User: What surface does this minibinder cover on its target, an RHS repeat domain-containing protein from Salmonella enterica?

Target: MASWRPLGEHRYAWDKSGRLTGHEMWSKTRSEQETRYRYDNRDQITSVLRLNADGPAQEERYRYTVNEQIAESRINGILSQHDYRNECVTQAGDSRYEYDTCGRVIKRTEQKRGFRPQEWRYRWDDFDRLREVKTPDGEVWQYRYDAFGRRTAKRNII

Starting binder: MELKFSIDQYKIKNNKDLAEFLAEIFKELEKKAKENGIDLDSKQFKRSLELVKDSVTDTYYERQR

Structure prediction before any mutation:
Amino acid sequence: MASWRPLGEHRYAWDKSGRLTGHEMWSKTRSEQETRYRYDNRDQITSVLRLNADGPAQEERYRYTVNEQIAESRINGILSQHDYRNECVTQAGDSRYEYDTCGRVIKRTEQKRGFRPQEWRYRWDDFDRLREVKTPDGEVWQYRYDAFGRRTAKRNII
Amino acid sequence: MELKFSIDQYKIKNNKDLAEFLAEIFKELEKKAKENGIDLDSKQFKRSLELVKDSVTDTYYERQR
């Protein structure tokens, strides 16, 4: 299982204000992936478009509140509205969120039309890293982290 | 402005090599930005550095699914 990409050329482009507008990943002969960024007049990213040589395009769109928090997102066509209480999202699309006293999400409830409500429960360590997720179907997943904070293991313990 | 570079898997074998590679890329990015009249202390330029860092780091680690 390869942990490296082959050698390739990365090309980055900026506008006059110093905002990244483009990133291309090239093989020797063609662009394998192109990413385009767009911004609002407060320099917040409103659009990320990824064009793939060998796969479907991926798109993210964002709209923001006056407090610079996401008000609305559309990820590959799926719309999510974000509501806030004390600057913590409490509703995003079909999902409701509950938080501990430290402002970390501990429960997500998803209610889609025509389906039973689904609940996820979350546990956090003293370093604010997610350690455990309980899924709606009763599975328990645990997570481990490396020195860079990247998740190194995910396992189902029932 | 534009910046081009290649990521060479034989030269980046561990996290120390990755950190050194990123430091060199950032030096070149800041040099080019200064040459193009871009404010290095601006919020938008600093955000753009974070996007490049994430791109390089993701290339190095390859995503797990």
């Amino acid at each position: 299982m390869a942990s490296w990409r082959p050698l390739g050329e990365h090309r980055y482009a900026w506008d006059k204000s110093g905002r990244l507008t483009g990133h291309e990943m090239w093989s020797k002969t063609r662009s394998e992936q192109e990413t385009r960024y767009r911004y609002d007049n407060r320099d917040q990213i409103t659009s990320v478009l990824r064009l793939n040589a060998d796969g479907p395009a991926q798109e993210e769109r964002y709209r923001y509140t006056v407090n610079e928090q996401i008000a609305e997102s559309r990820i590959n066509g799926i719309l999510s509205q974000h509501d806030y209480r004390n600057e913590c999202v409490t509703q995003a699309g079909d999902s409701r969120y509950e938080y501990d006293t430290c402002g970390r999400v501990i429960k997500r409830t998803e209610q889609k039309r025509g389906f039973r409500p689904q609940e996820w429960r979350y546990r956090w360590d003293d370093f604010d890293r997610l350690r455990e997720v309980k899924t709606p179907d009763g599975e328990v997943w645990q997570y481990r982290y490396d020195a860079f904070g990247r998740r190194t293991a995910k396992r189902n313990i029932i | 402005m534009e910046l081009k570079f290649s990521i060479d898997q034989y030269k980046i074998k561990n996290n120390k090599d990755l950190a050194e590679f990123l430091a060199e890329i950032f030096k070149e990015l800041e040099k080019k930005a200064k040459e193009n009249g871009i404010d290095l202390d601006s919020k938008q330029f600093k955000r753009s550095l974070e996007l490049v860092k994430d791109s390089v780091t993701d290339t190095y680690y390859e995503r797990q699914r």

Advisor: It covers a sheet edge and nearby loops. The binder's first strand pairs with the target strand carrying H10, Y12 and W14, while its second helix lies across those side chains toward target L20 and D43. All structures and binding changes here are computed, not measured.

User: Take the starting binder as the reference, replacing it whenever a trial improves on it. Could S48Q boost binding?

Advisor: No, predicted binding stays about level. Binder S48, in the second helix, hydrogen-bonds to target W14 and rests against W14 and L20. The glutamine variant cannot be placed reliably, so its contacts are unknown.

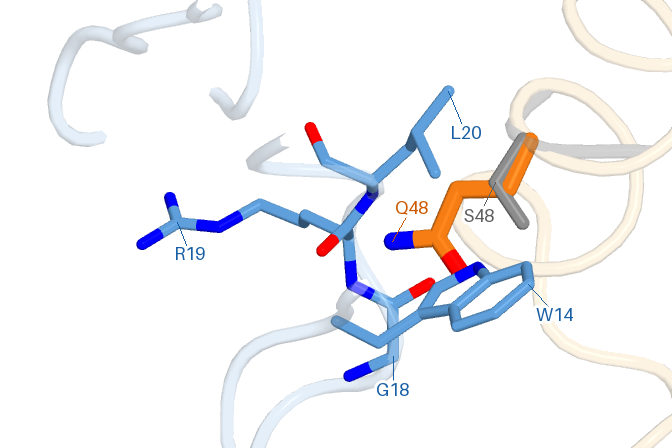
S48Q overlaid on the reference pose near target W14 and L20, with the old side chain gray, the new one orange and target residues blue. Each close-up shows one of several predicted models, with close polar atoms joined by dashes; the text follows the consensus of the predictions, so the two can differ.

User: In which direction does F5R push binding?

Advisor: Downward, in the prediction. Binder F5 pairs its backbone with target H10 and lays its ring against H10 and Y12. The arginine pose is uncertain, but a flexible, charged chain probably suits this aromatic patch poorly.

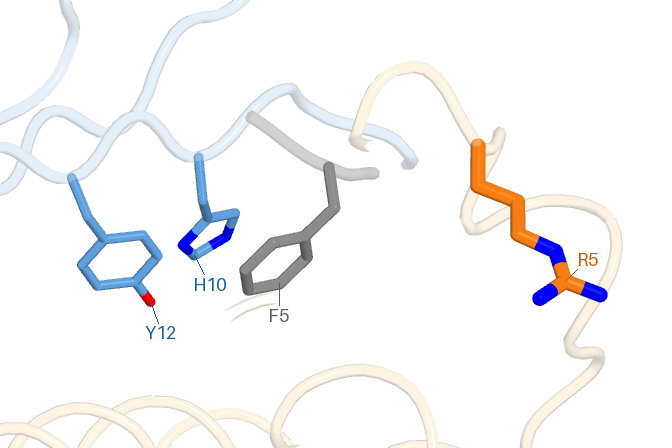
F5R overlaid on the reference pose near target H10 and Y12.

User: Does Q44N gain or lose affinity?

Advisor: Neither; predicted affinity is about the same. Binder Q44, in the second helix, hydrogen-bonds to the target's S17 backbone and touches R19 and D43. The shorter asparagine keeps these contacts and adds a hydrogen bond to D43. Binder R47 and S48 also gain contacts, without a net benefit.

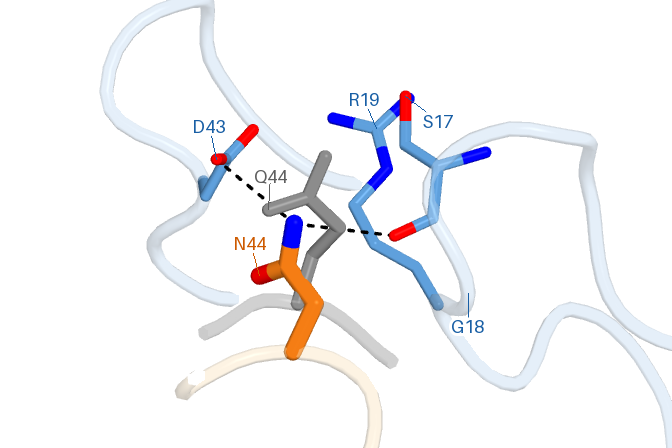
Q44N beside target S17, R19 and D43.

User: Could S48V strengthen binding?

Advisor: No, it is predicted to reduce binding. Valine lacks the hydroxyl that bonds to target W14, and its branched shape may fit poorly beside L20. That is an inference, since the variant's placement is unclear.

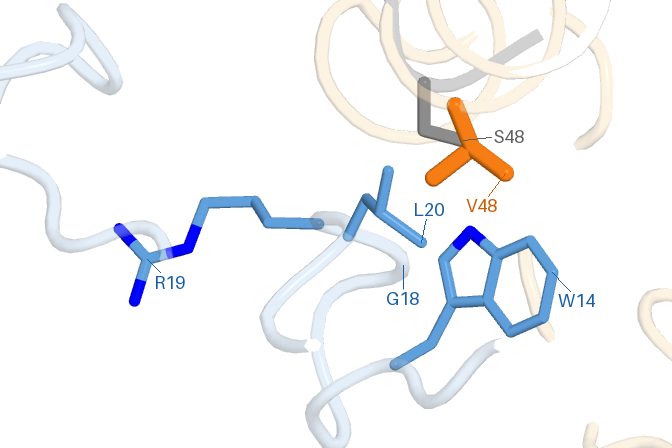
S48V overlaid on the reference pose near target W14 and L20.

User: Which way does S55T move binding?

Advisor: Upward, as modelled, making this the new reference. Binder S55, in the second helix, hydrogen-bonds to target Y12 and H23. Threonine keeps the bond to Y12, gives up the one to H23, and presses against both rings. Its extra methyl group plausibly fills space there.

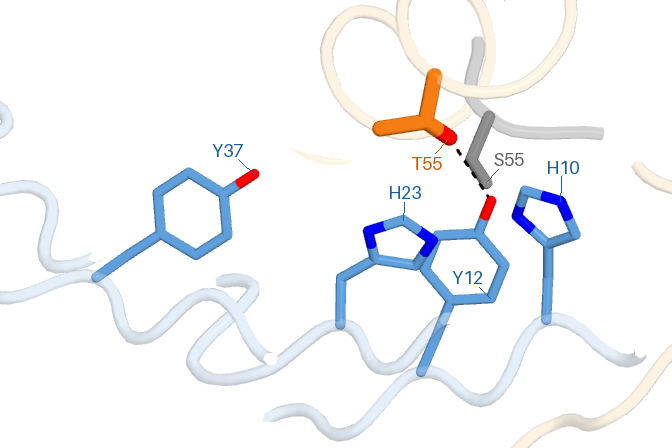
S55T beside target Y12 and H23.

User: Does L3A gain or lose affinity?

Advisor: It loses a great deal of predicted affinity. Binder L3 pairs its backbone with target Y12 and leans on W14. Alanine leaves the pose in doubt, and is probably too small to cover the tryptophan.

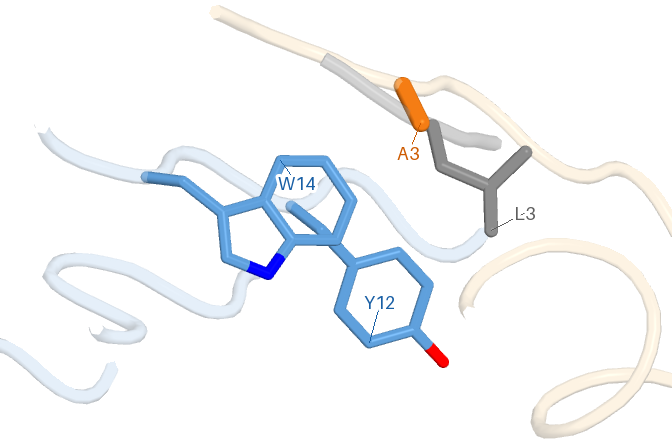
L3A beside target Y12 and W14.

User: Could I38R improve binding?

Advisor: No, binding is predicted to weaken. Binder loop residue I38 sits against target G18. No dependable arrangement emerges for arginine, whose long, charged side chain may be awkward so close to the target backbone.

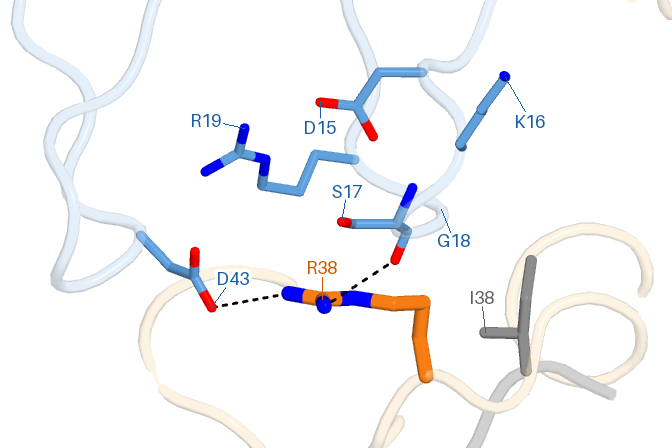
I38R beside the target loop containing G18 and R19.

User: With T55 now present, where does Q44N push binding?

Advisor: Downward, by the prediction. Asparagine again keeps glutamine's contacts and adds the bond to target D43. This time, however, binder K43 loses its salt bridge to target E68, and binder K4 and S48 lose contact with target E9 and L20, respectively. Those losses may outweigh the local gain.

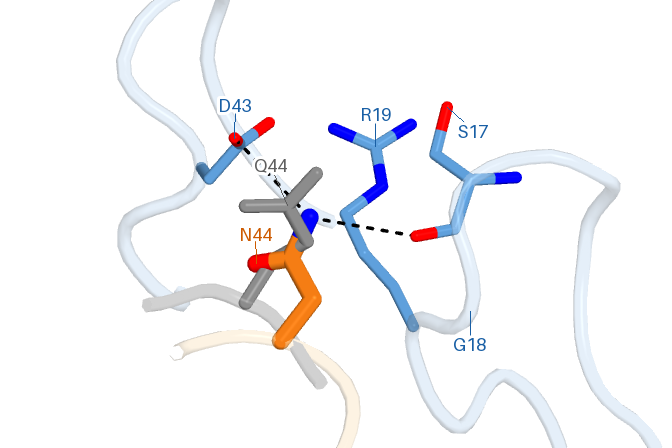
Q44N beside target S17, G18, R19 and D43.

User: Does Q9I gain or lose affinity?

Advisor: Predicted affinity drops sharply. Binder Q9 lies in a loop without lasting target contact, and the isoleucine variant has no trustworthy pose. The contacts do not explain this loss.

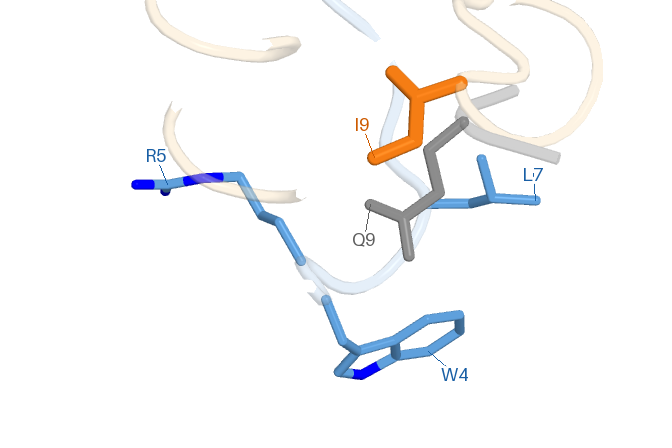
Q9I overlaid on the reference pose near target W4, R5 and L7.

User: Could Q44E boost binding?

Advisor: No, it is expected to weaken binding. Glutamate still touches target R19 and D43, but loses the hydrogen bond to the S17 backbone. It lacks glutamine's amide donor and puts negative charge near D43, both plausible costs.

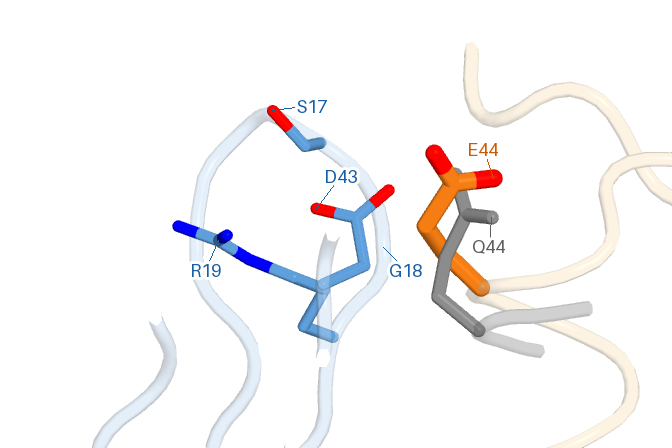
Q44E beside target S17, R19 and D43.

User: In which direction does R63K push binding?

Advisor: Nowhere much; predicted binding holds steady. Binder R63, late in the second helix, bonds to the target's W4 backbone and touches W4 and the like-charged R5. Lysine rests on target L7 instead, so lost contacts and relieved repulsion may balance.

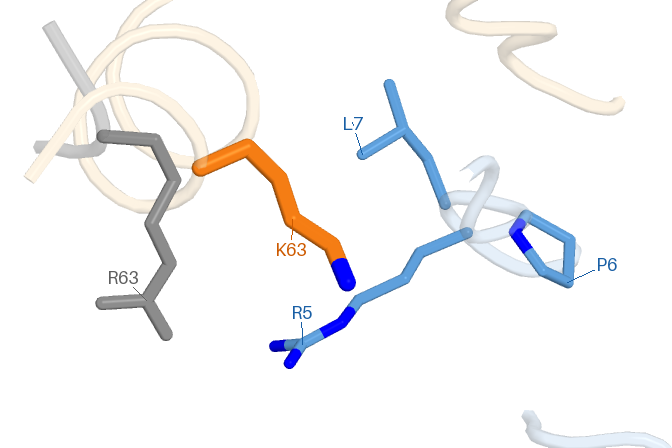
R63K near target R5, P6 and L7, with the earlier binder overlaid on the new pose.

User: Does F5K gain or lose affinity?

Advisor: It loses predicted affinity. As with arginine, the pose is unresolved, and a positively charged chain probably cannot replace the ring lying against target H10 and Y12.

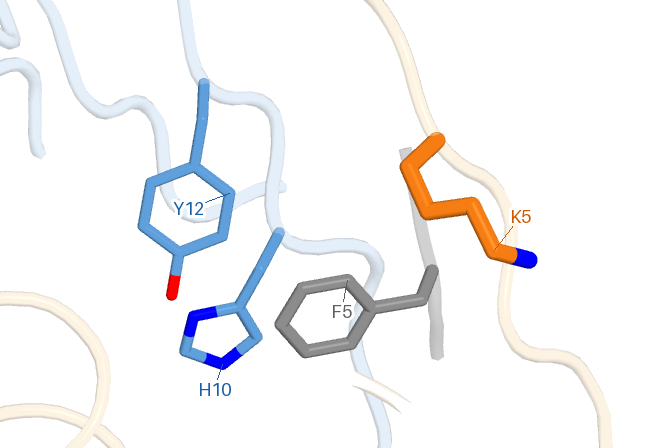
F5K overlaid on the reference pose near target H10 and Y12.

User: Could F45L strengthen binding?

Advisor: No, predicted binding falls steeply. Binder F45, in the second helix, only grazes target W14 and G18, and the leucine variant's position is uncertain. Such light contact hardly explains the loss, though the ring might also support the binder's own fold.

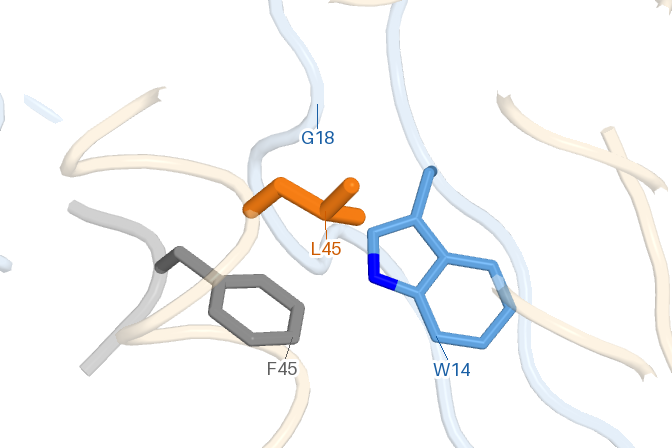
F45L beside target W14 and G18.

User: Which way does V56L move binding?

Advisor: Strongly upward in the prediction, and it becomes the reference. Binder V56, in the second helix, just brushes target Y12, whereas the longer leucine reaches H10. The strand pairing also slides: binder L3 now pairs with target W14 and binder F5 with target Y12, while binder M1 lets go. Better filling may help, but cannot be separated from this shift.

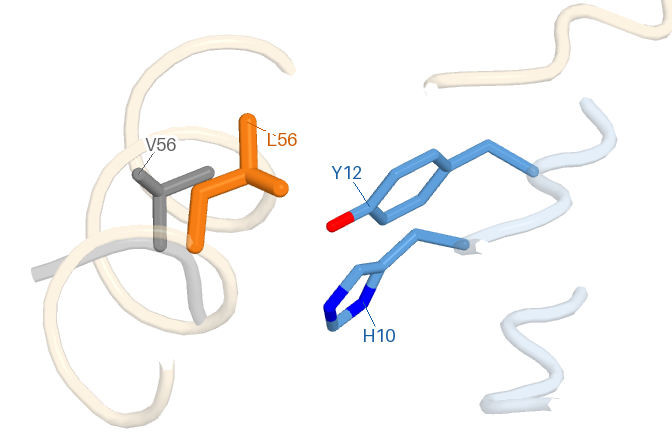
V56L beside target H10 and Y12.

User: Does I7M gain or lose affinity?

Advisor: It gains predicted affinity and is carried forward. In the reference, binder loop residue I7 pairs with the target's H10 backbone and touches Y12. Methionine lies against target L7 and H10, with a backbone bond to G8. The strand slides back, restoring binder M1 to target W14 and binder L3 to target Y12. The flexible, unbranched chain may suit this alignment.

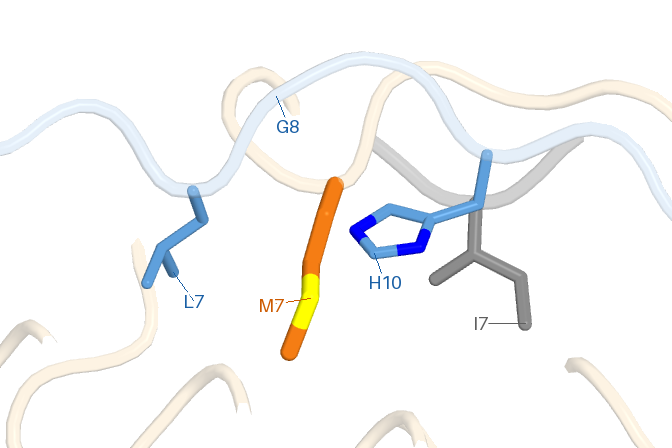
I7M near target L7, G8 and H10, with the earlier binder overlaid on the new pose.

User: Could V52A improve binding?

Advisor: No, predicted binding declines. Alanine still touches target Y12 and W14 from the second helix, as valine does, but binder L3 loses its contact with W14 and binder S48 its hydrogen bond to it. Despite gains elsewhere, the smaller side chain seems to loosen the fit around the tryptophan.

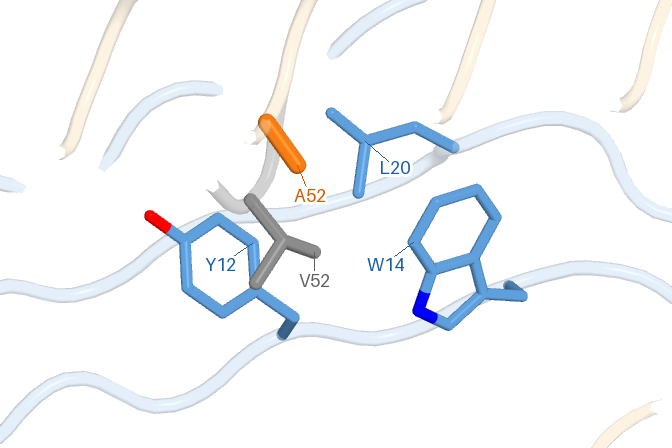
V52A beside target Y12, W14 and L20.

User: In which direction does L29I push binding?

Advisor: It stays about put, as modelled. Both isomers reach target W14 from the binder's first helix, and binder V52 picks up contact with target L20. Either hydrophobic shape appears adequate.

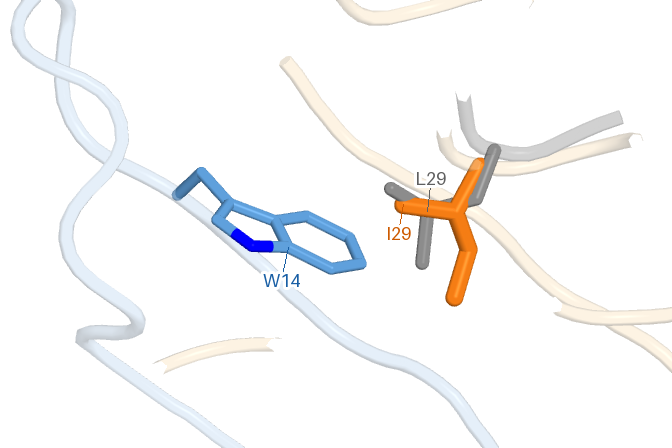
L29I beside target W14.

User: Does Y60E gain or lose affinity?

Advisor: It loses predicted affinity. Binder Y60, in the second helix, skims target L7, while glutamate skims target S3. The pose moves, and binder D8 loses its hold on target P6 and L7, suggesting an indirect cost.

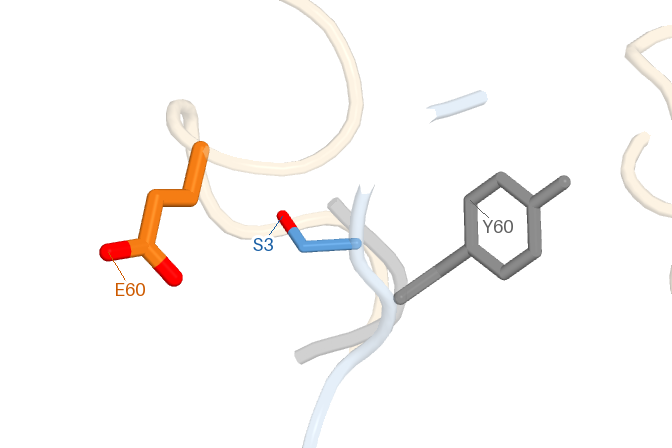
Y60E near target S3, with the earlier binder overlaid on the new pose.

User: Could F5Y boost binding?

Advisor: No, predicted binding is much weaker. Tyrosine keeps the backbone bond to target H10 but loses phenylalanine's packing against H10 and Y12. The binder shifts, and its Q44 releases the target's S17 backbone. The added hydroxyl may be too bulky or polar here.

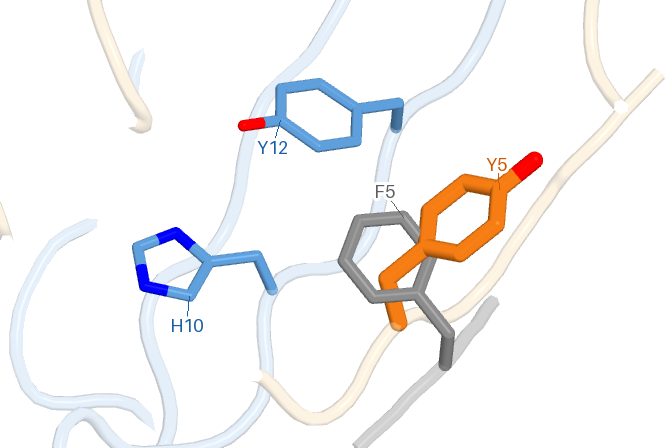
F5Y beside target H10 and Y12.

User: Which design is best overall?

Advisor: The one carrying I7M+S55T+V56L. It is predicted to bind far better than the starting binder, with a confidently modelled interface.

Final binder: MELKFSMDQYKIKNNKDLAEFLAEIFKELEKKAKENGIDLDSKQFKRSLELVKDTLTDTYYERQR

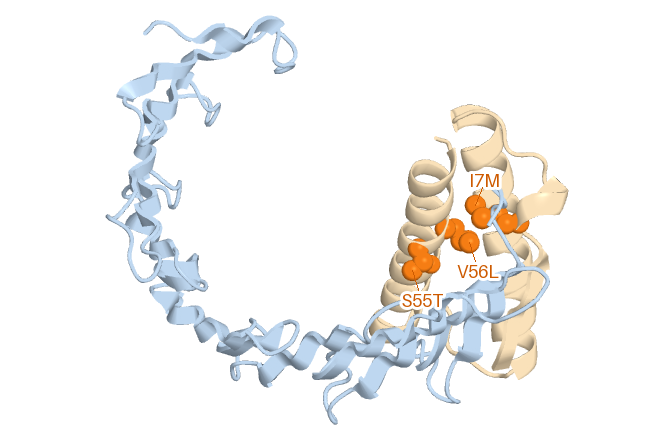
The final complex, with the target pale blue, the binder pale orange and side chains differing from the start as orange spheres.

User: What does this target want from a binder?

Advisor: The predictions favor a strand paired along target H10, Y12 and W14, with hydrophobic side chains covering those rings. On the binder, that means leucine at 3, phenylalanine at 5 and 45, valine at 52, and leucine or isoleucine at 29. Methionine at 7 and leucine at 56 extend the cover around target H10.

They also favor particular polar residues on the binder: threonine at 55 bonding to target Y12, serine at 48 bonding to target W14, and neutral glutamine at 44 beside target S17 and D43. Binder position 63 accepts arginine or lysine, while Q9 and Y60 are worth keeping despite little direct contact.

The changes to avoid, by these predictions, are smaller side chains at binder positions 3, 45 and 52, positive charge or tyrosine at 5, arginine at 38, valine at 48, and negative charge at 44 or 60.